The target was a DUF4404 family protein from Saccharospirillaceae, possibly just one domain of it.

Target sequence: MPKQELKSLFQHLRDHLPEGETSAQQKMLMDQIAYHLHDEDSPDPVDPTLRDSVEMLIEDIEVDHPKSASIARNILETLAAIGV

Starting nanobody, numbered sequentially along the chain: QVQLQESGGGLVMTGGSLRLSCAVSGRDISSYNMAWFRQAPGKEREFVSGMLADIDFTYSADSVKDRFTISRDKTKNTVYLQMNSLKPEDTAVYYCAAEKRGSGVLSLISDDYGYWGQGTQVTVSS

Here is the predicted structure of the unmutated complex.
């Protein structure tokens, strides 16, 4: 399932983006992404807010956290593969 | 044209509760990301809590996240801020804001919000 793949990539991202080094906006973006991925039992509507949140997070972190930005780009690639 | 009007502010003792209301007219609140900001004397306006237009995602600043809850009533076109366990440091003018251009990302930055109410004073005494 694409949602399970996304959850796995997101957990990898969270493991490599220490909470002590994130801004309030980055913490909000991580929470917004988690909201889209958390509901195991709902249908998987592809919501454009998920892609927007990931793109903005990458822009915010890529200079200071290039490894984490690379993980977030894998999320974008997975979204693109399913037509998001 | 969207217009916002806050109400529900006042004087309350430490540990007390208030519910702020933001009546929205001119447009449906479902079309806007909505947020509450506050400004204490001598400080910059700061984000308190917000919610996305299309889904039930909400986010609150760390300083209030266990005490304040944002919600909305679409039939009344009104946004609320339930404030519990109030502290003197919560004393401020509270503003309701709507995002100037709807987006899929909740913003914590006041400059991203194009519509503002006039504010309602909340004073928490010790």
């Amino acid at each position: 399932m694409p949602k399970q793949e996304l959850k796995s990539l997101f957990q990898h991202l969270r493991d490599h983006l220490p909470e002590g080094e994130t801004s309030a906006q980055q913490k909000m973006l991580m929470d917004q992404i988690a909201y889209h991925l958390h509901d195991e039992d709902s249908p998987d509507p592809v919501d454009p807010t998920l892609r927007d949140s990931v793109e903005m997070l990458i822009e915010d972190i890529e200079v200071d956290h290039p490894k984490s930005a690379s993980i977030a780009r894998n999320i974008l690639e997975t979204l693109a593969a399913i037509g998001v | 044209q969207v217009q916002l009007q806050e109400s529900g502010g006042g004087l309350v003792m430490t540990g007390g509760s208030l519910r702020l209301s933001c009546a929205v007219s001119g447009r449906d609140i479902s079309s806007y990301n909505m947020a509450w900001f506050r400004q204490a004397p001598g400080k910059e306006r700061e984000f308190v809590s917000g919610m996305l237009a299309d889904i039930d995602f909400t986010y609150s600043a760390d300083s209030v996240k266990d005490r304040f809850t944002i919600s909305r009533d679409k039939t009344k076109n009104t946004v609320y801020l339930q404030m519990n366990s109030l502290k003197p440091e919560d004393t401020a003018v509270y503003y309701c804001a709507a995002e100037k251009r709807g987006s899929g990302v909740l913003s914590l930055i006041s400059d991203d919000y194009g519509y503002w109410g006039q504010g309602t004073q909340v004073t928490v005494s010790s």

All structures and binding effects here were predicted from computer models of the interface, and none was measured.

## Round 1: F57H

In the F57H variant, predicted recognition of the target was far poorer than in the parent, the best design so far. In the nanobody's CDR2, Phe57 had rested against the target's helical Met28, Asp31, Gln32 and Tyr35. With histidine, the model found no reliable binding arrangement. A smaller, more polar ring probably could not cover this surface as well. The starting design remained the parent.

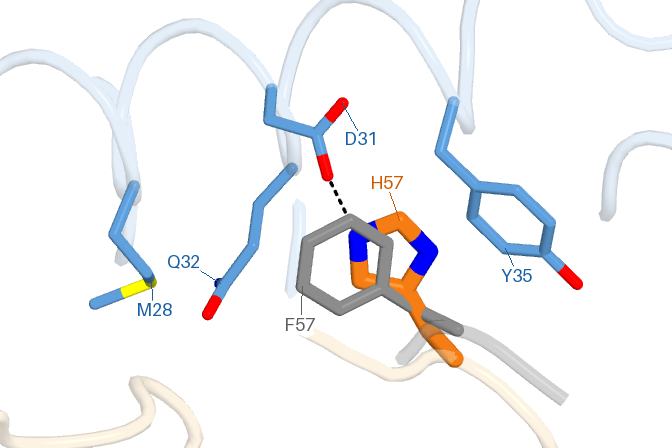
F57H beside target Met28, Asp31, Gln32 and Tyr35, with the old side chain in gray, the new one in orange and target residues in blue. These views use one predicted model apiece and draw its polar contacts as dashes; the description keeps to bonds found in a majority of the models.

## Round 2: V105S and L108K

Taken together, V105S and L108K were predicted to be much worse, and were dropped. Both lay in CDR3. Val105 had touched target Asp52 and Met56, while Leu108 had covered target Ala24, Gln25 and Met28 and hydrogen-bonded to Gln25 through its backbone. The variant could not be placed convincingly. Replacing two nonpolar side chains with polar ones plausibly spoiled the packing, though either might have been responsible.

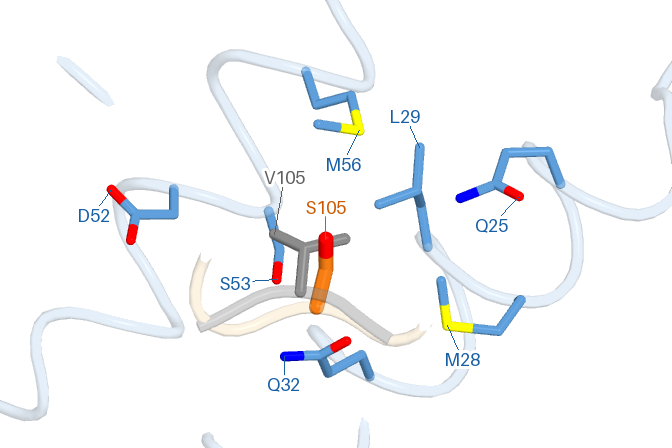
V105S near target Asp52, Ser53 and Met56, with the variant laid onto the parent's pose.

## Round 3: F57Q

F57Q strongly disfavored binding in the model and was discarded. The contacts of Phe57 with target Met28, Asp31, Gln32 and Tyr35 again gave way to an uncertain complex. Glutamine can form hydrogen bonds, but these apparently could not replace a broad nonpolar face.

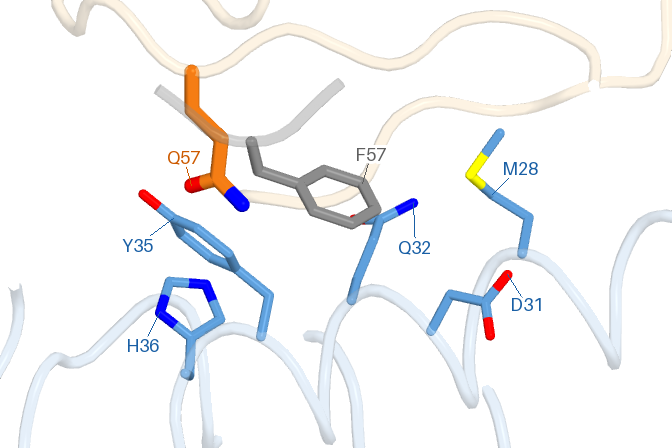
F57Q with target Met28, Asp31, Gln32 and Tyr35.

## Round 4: L52D and L106R

The L52D and L106R variant was expected to bind far less strongly than the parent, which was kept. Leu52 in CDR2 had leaned on target Gln32. Leu106 in CDR3 had contacted target Met28, with backbone hydrogen bonds to Gln25 and Gln32. No dependable pose emerged. Burying charges where leucines had been was a likely penalty, but the two effects could not be separated.

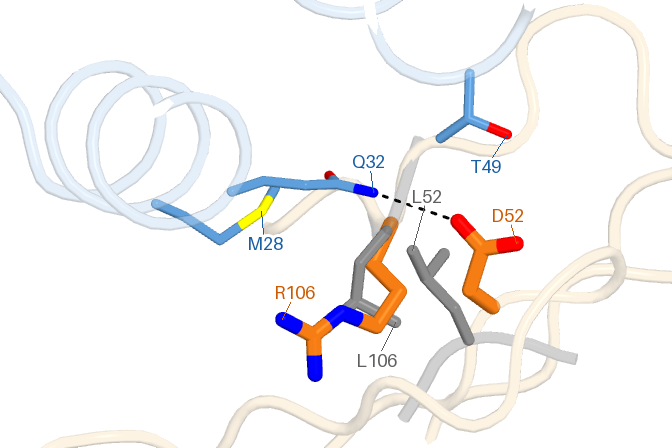
L106R and L52D around target Met28, Gln32 and Thr49.

## Round 5: I55V and S107Y

With I55V and S107Y, predicted recognition was essentially intact, and the parent stayed. In CDR2, Ile55 had rested on target Tyr35, which the shorter valine only grazed. In CDR3, Ser107 had brushed target Gln25, whereas tyrosine reached target Met56. The backbone bond from the binder's Leu106 to target Gln32 disappeared, so gains and losses may have canceled.

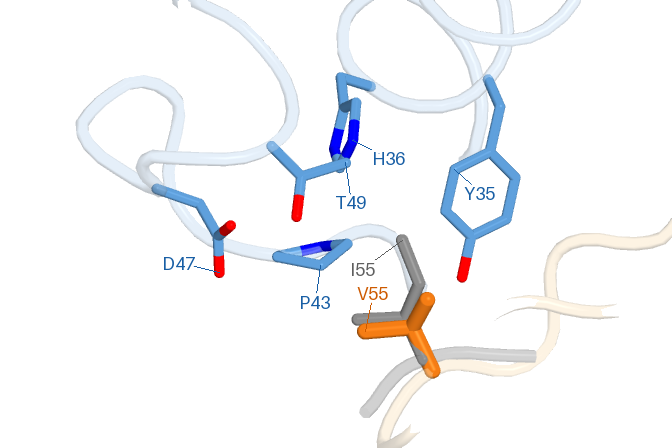
I55V near target Tyr35, His36 and Asp47.

## Round 6: D56R and V105P

In a word, the prediction for D56R with V105P was neutral, and neither was retained. The binder's residue 56, in CDR2, scarcely met target Tyr35 with either charge. Pro105 kept valine's contacts with target Asp52 and Met56 and added Thr49 and Ser53, but neighboring Gly104 lost its backbone bond to target Gln32. A compact nonpolar ring seemed acceptable here, although wider contact brought no net gain.

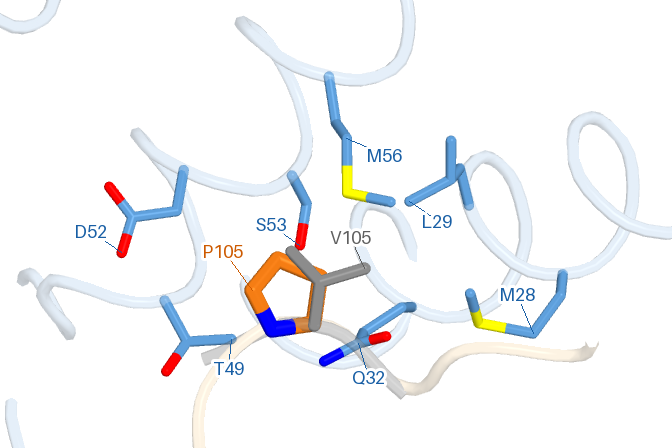
V105P against target Thr49, Asp52, Ser53 and Met56.

## Round 7: L106S and L108S

Together, L106S and L108S heavily disfavored predicted binding and were set aside. Both leucines had contacted target Met28 and made backbone bonds to Gln25, and without them the model settled on no clear complex. Serine has the same backbone groups, so the failure suggested that at least one nonpolar side chain was needed to seat the loop.

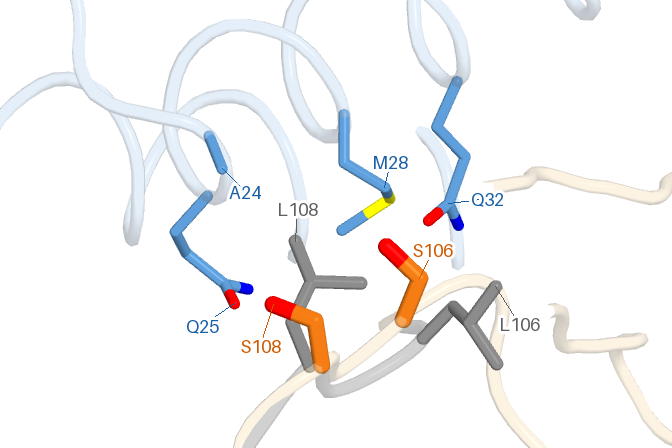
L106S and L108S near target Ala24, Gln25, Met28 and Gln32, with the variant laid onto the parent's pose.

## Round 8: I55S

The I55S variant appeared in the model to bind about as strongly as the parent, and did not replace it. Serine gave up most of isoleucine's contact with target Tyr35, and the binder's Leu106 lost its backbone bond to target Gln25. As in round 5, hydrophobic bulk at position 55 seemed dispensable.

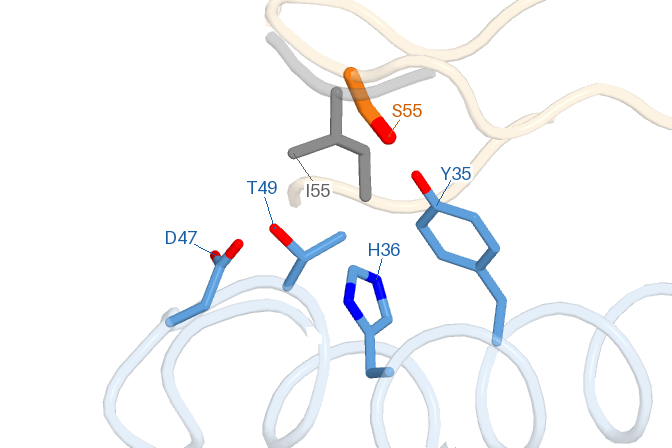
I55S near target Tyr35, His36 and Asp47.

## Round 9: D56Y and L106Y

In the variant with D56Y and L106Y, modelled recognition was much poorer, so the parent stood. The binder's Asp56 had only skimmed target Tyr35, while Leu106 had engaged target Gln25, Met28 and Gln32. No trustworthy arrangement remained. Since position 56 had accepted arginine, a poor fit at 106 was the likelier cause, but this was not isolated.

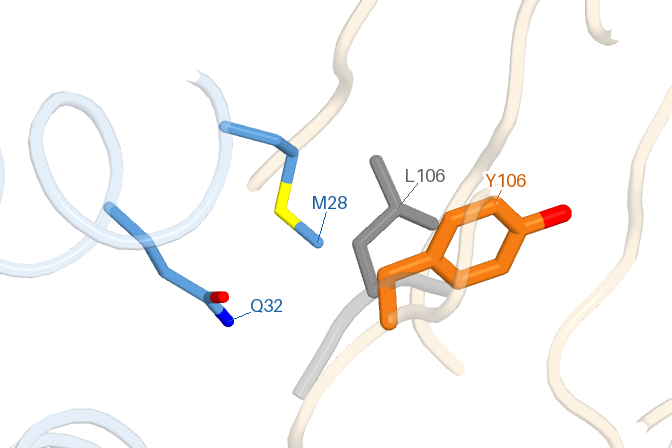
L106Y beside target Met28 and Gln32.

## Round 10: D28T

The computed verdict on D28T was neutral, and it was not adopted. The binder's residue 28, in CDR1, made no lasting contact with the target before or after, consistent with its charge mattering little.

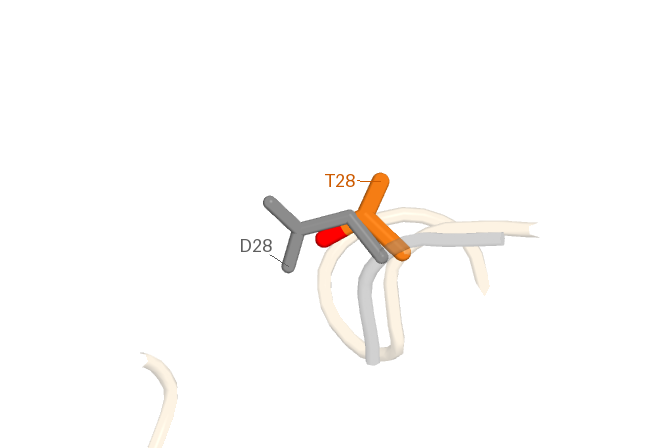
D28T, with no target residue close enough to be drawn.

## Round 11: L52F

L52F was predicted to disfavor binding severely and was rejected. Leu52 had fitted against target Gln32, but with phenylalanine the nanobody could not be positioned reliably. Both side chains are hydrophobic, so the larger, rigid ring may simply have lacked room.

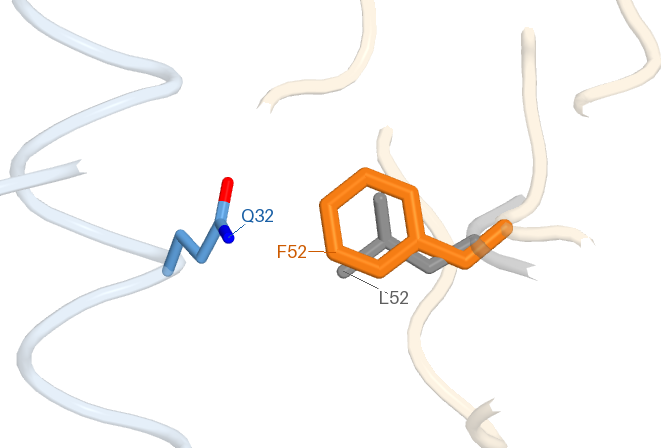
L52F next to target Gln32.

## Round 12: I55K and L108V

The I55K and L108V variant was expected to bind more strongly than the parent, and became the new parent. In place of isoleucine's contact with target Tyr35, Lys55 formed a salt bridge with Asp47 in a target loop. Val108 preserved leucine's contacts with target Ala24, Gln25 and Met28, including the backbone bond, and the binder's Tyr59 gained contact with target Lys27.

The charge pair was an attractive explanation, since valine and serine at 55 could not supply one. However, neither mutation was tested alone.

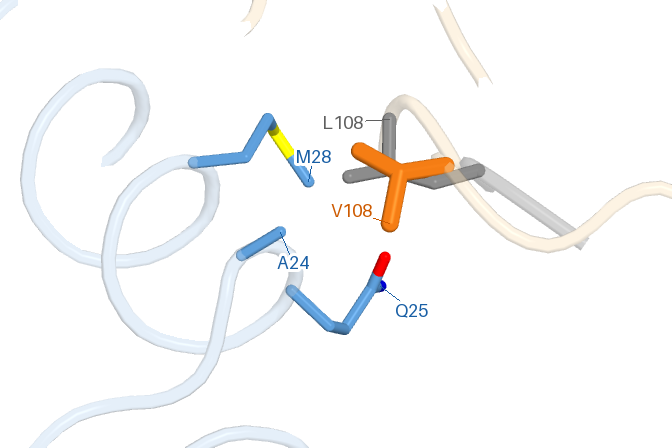
L108V against target Ala24, Gln25 and Met28.

## Round 13: F57L

With F57L, predicted recognition was far poorer, and phenylalanine was kept. Leucine yielded no credible pose to replace the ring's contacts with target Met28, Asp31, Gln32 and Tyr35. Hydrophobicity alone therefore seemed insufficient. Read alongside histidine and glutamine, this pointed to a need for a large, flat, nonpolar side chain.

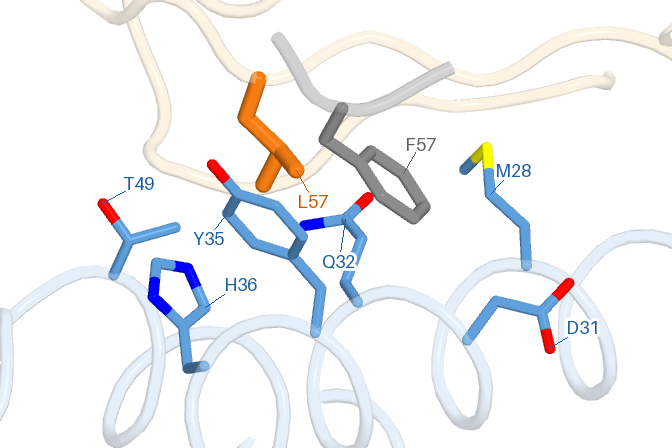
F57L with target Met28, Asp31, Gln32 and Tyr35.

## Round 14: L52P and G104S

The prediction for L52P with G104S was, in a word, better, and both entered the parent. Pro52 made only glancing contact with target Gln32, while Ser104 in CDR3 kept glycine's backbone bond to that residue. Other contacts shifted: the binder's Lys55 reached target His36, its Asp56 formed a backbone bond to target Tyr35, and its Ser103 met target Asp52. The binder's Phe57 lost touch with target Met28.

Proline restricts a backbone, and serine is less flexible than glycine, so either might have settled its loop into a more suitable shape.

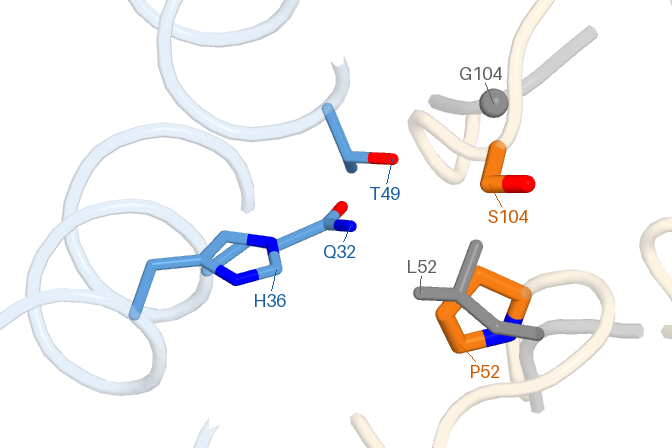
G104S and L52P near target Gln32, His36 and Thr49.

## Round 15: Y59N

Y59N strongly disfavored binding in the prediction and was not kept. Tyr59 in CDR2 had spanned target Lys27, Met28 and Asp31. Asparagine still touched Met28 and hydrogen-bonded to Asp31, but no longer reached Lys27. Elsewhere, the binder's Phe47 and Phe57 gained contact with target Met28 and its Ser107 bonded to target Gln25, while its Asp56 lost the bond to target Tyr35. The new interactions apparently could not make up for the aromatic ring.

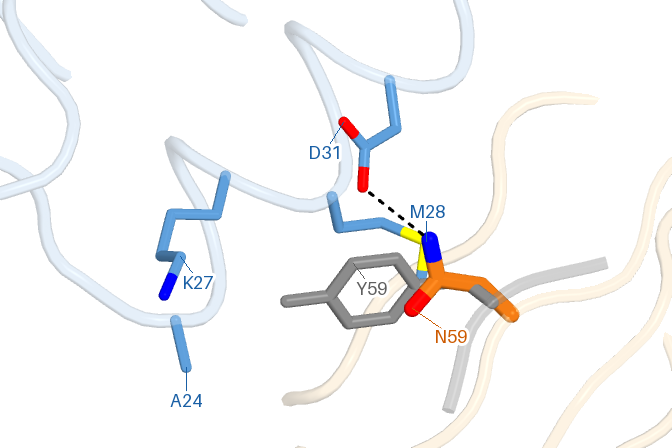
Y59N with target Lys27, Met28 and Asp31.

## Round 16: S31T

The S31T variant was computed to bind more strongly than the parent and took its place. Neither serine nor threonine at this CDR1 position touched the target consistently, so the contacts did not explain the gain.

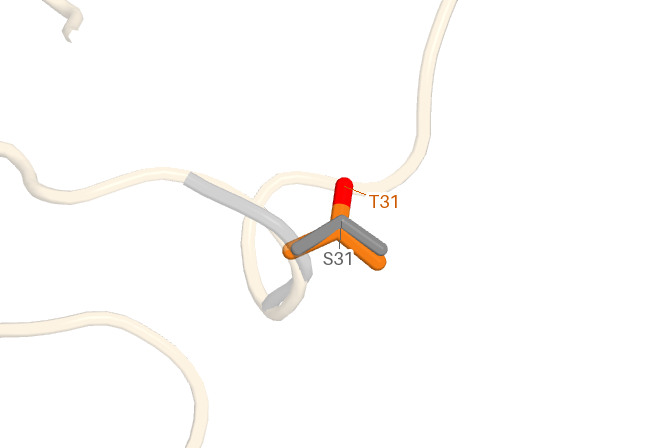
S31T, with no target residue near enough to be shown.

## Round 17: A53S and D56S

In the A53S and D56S variant, predicted recognition was poorer, and the parent was retained. In CDR2, the binder's residue 53 had no persistent target contact in either form, and Ser56 kept aspartate's backbone bond to target Tyr35. The contacts left this decline unexplained.

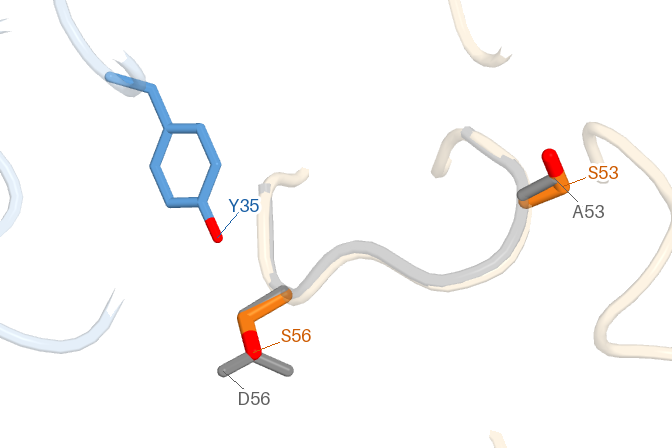
D56S and A53S near target Tyr35.

## What the predictions favored

The best design came from round 16 and carried S31T, L52P, I55K, G104S and L108V. It was predicted to bind far better than the start, with moderate confidence in the modelled interface.

Final sequence: QVQLQESGGGLVMTGGSLRLSCAVSGRDISTYNMAWFRQAPGKEREFVSGMPADKDFTYSADSVKDRFTISRDKTKNTVYLQMNSLKPEDTAVYYCAAEKRGSSVLSVISDDYGYWGQGTQVTVSS

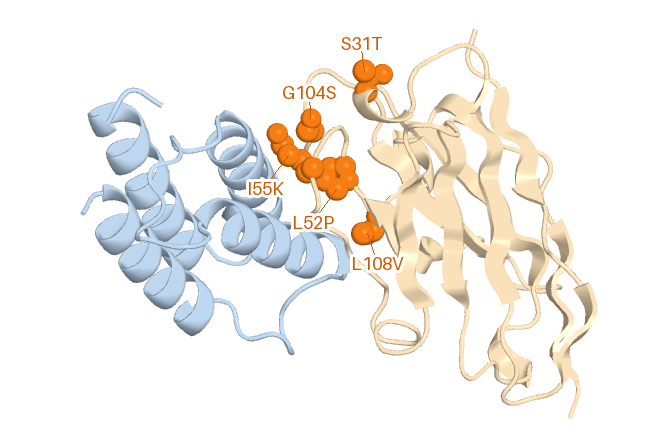
The final complex, with the target in pale blue, the binder in pale orange and side chains that differ from the start as orange spheres.

The predictions favored two aromatic residues in the binder's CDR2: Phe57 against target Asp31, Gln32 and Tyr35, and Tyr59 against target Lys27, Met28 and Asp31. In CDR3 they favored aliphatic side chains, with Val105 on target Asp52, Ser53 and Met56, Leu106 on Met28, and Val108 on Ala24, Gln25 and Met28. Backbone hydrogen bonds tied binder positions 104 and 106 to target Gln32, and 108 to target Gln25.

Charge appeared useful where it had a partner. The binder's Lys55 paired with target Asp47, and its framework Asp62 with target Lys27, although Asp62 also lay near the like-charged target Glu19. Pro52 with Ser104 was favored as a pair, and the binder's Thr31 for no visible reason.

The clearest things to avoid were losing the aromatic side chain at binder position 57 or 59 and placing a bulky ring at 52. On the weaker evidence of paired mutations, the predictions also argued against aspartate at 52, polar or charged replacements at 105, 106 and 108, and combining serines at 53 and 56.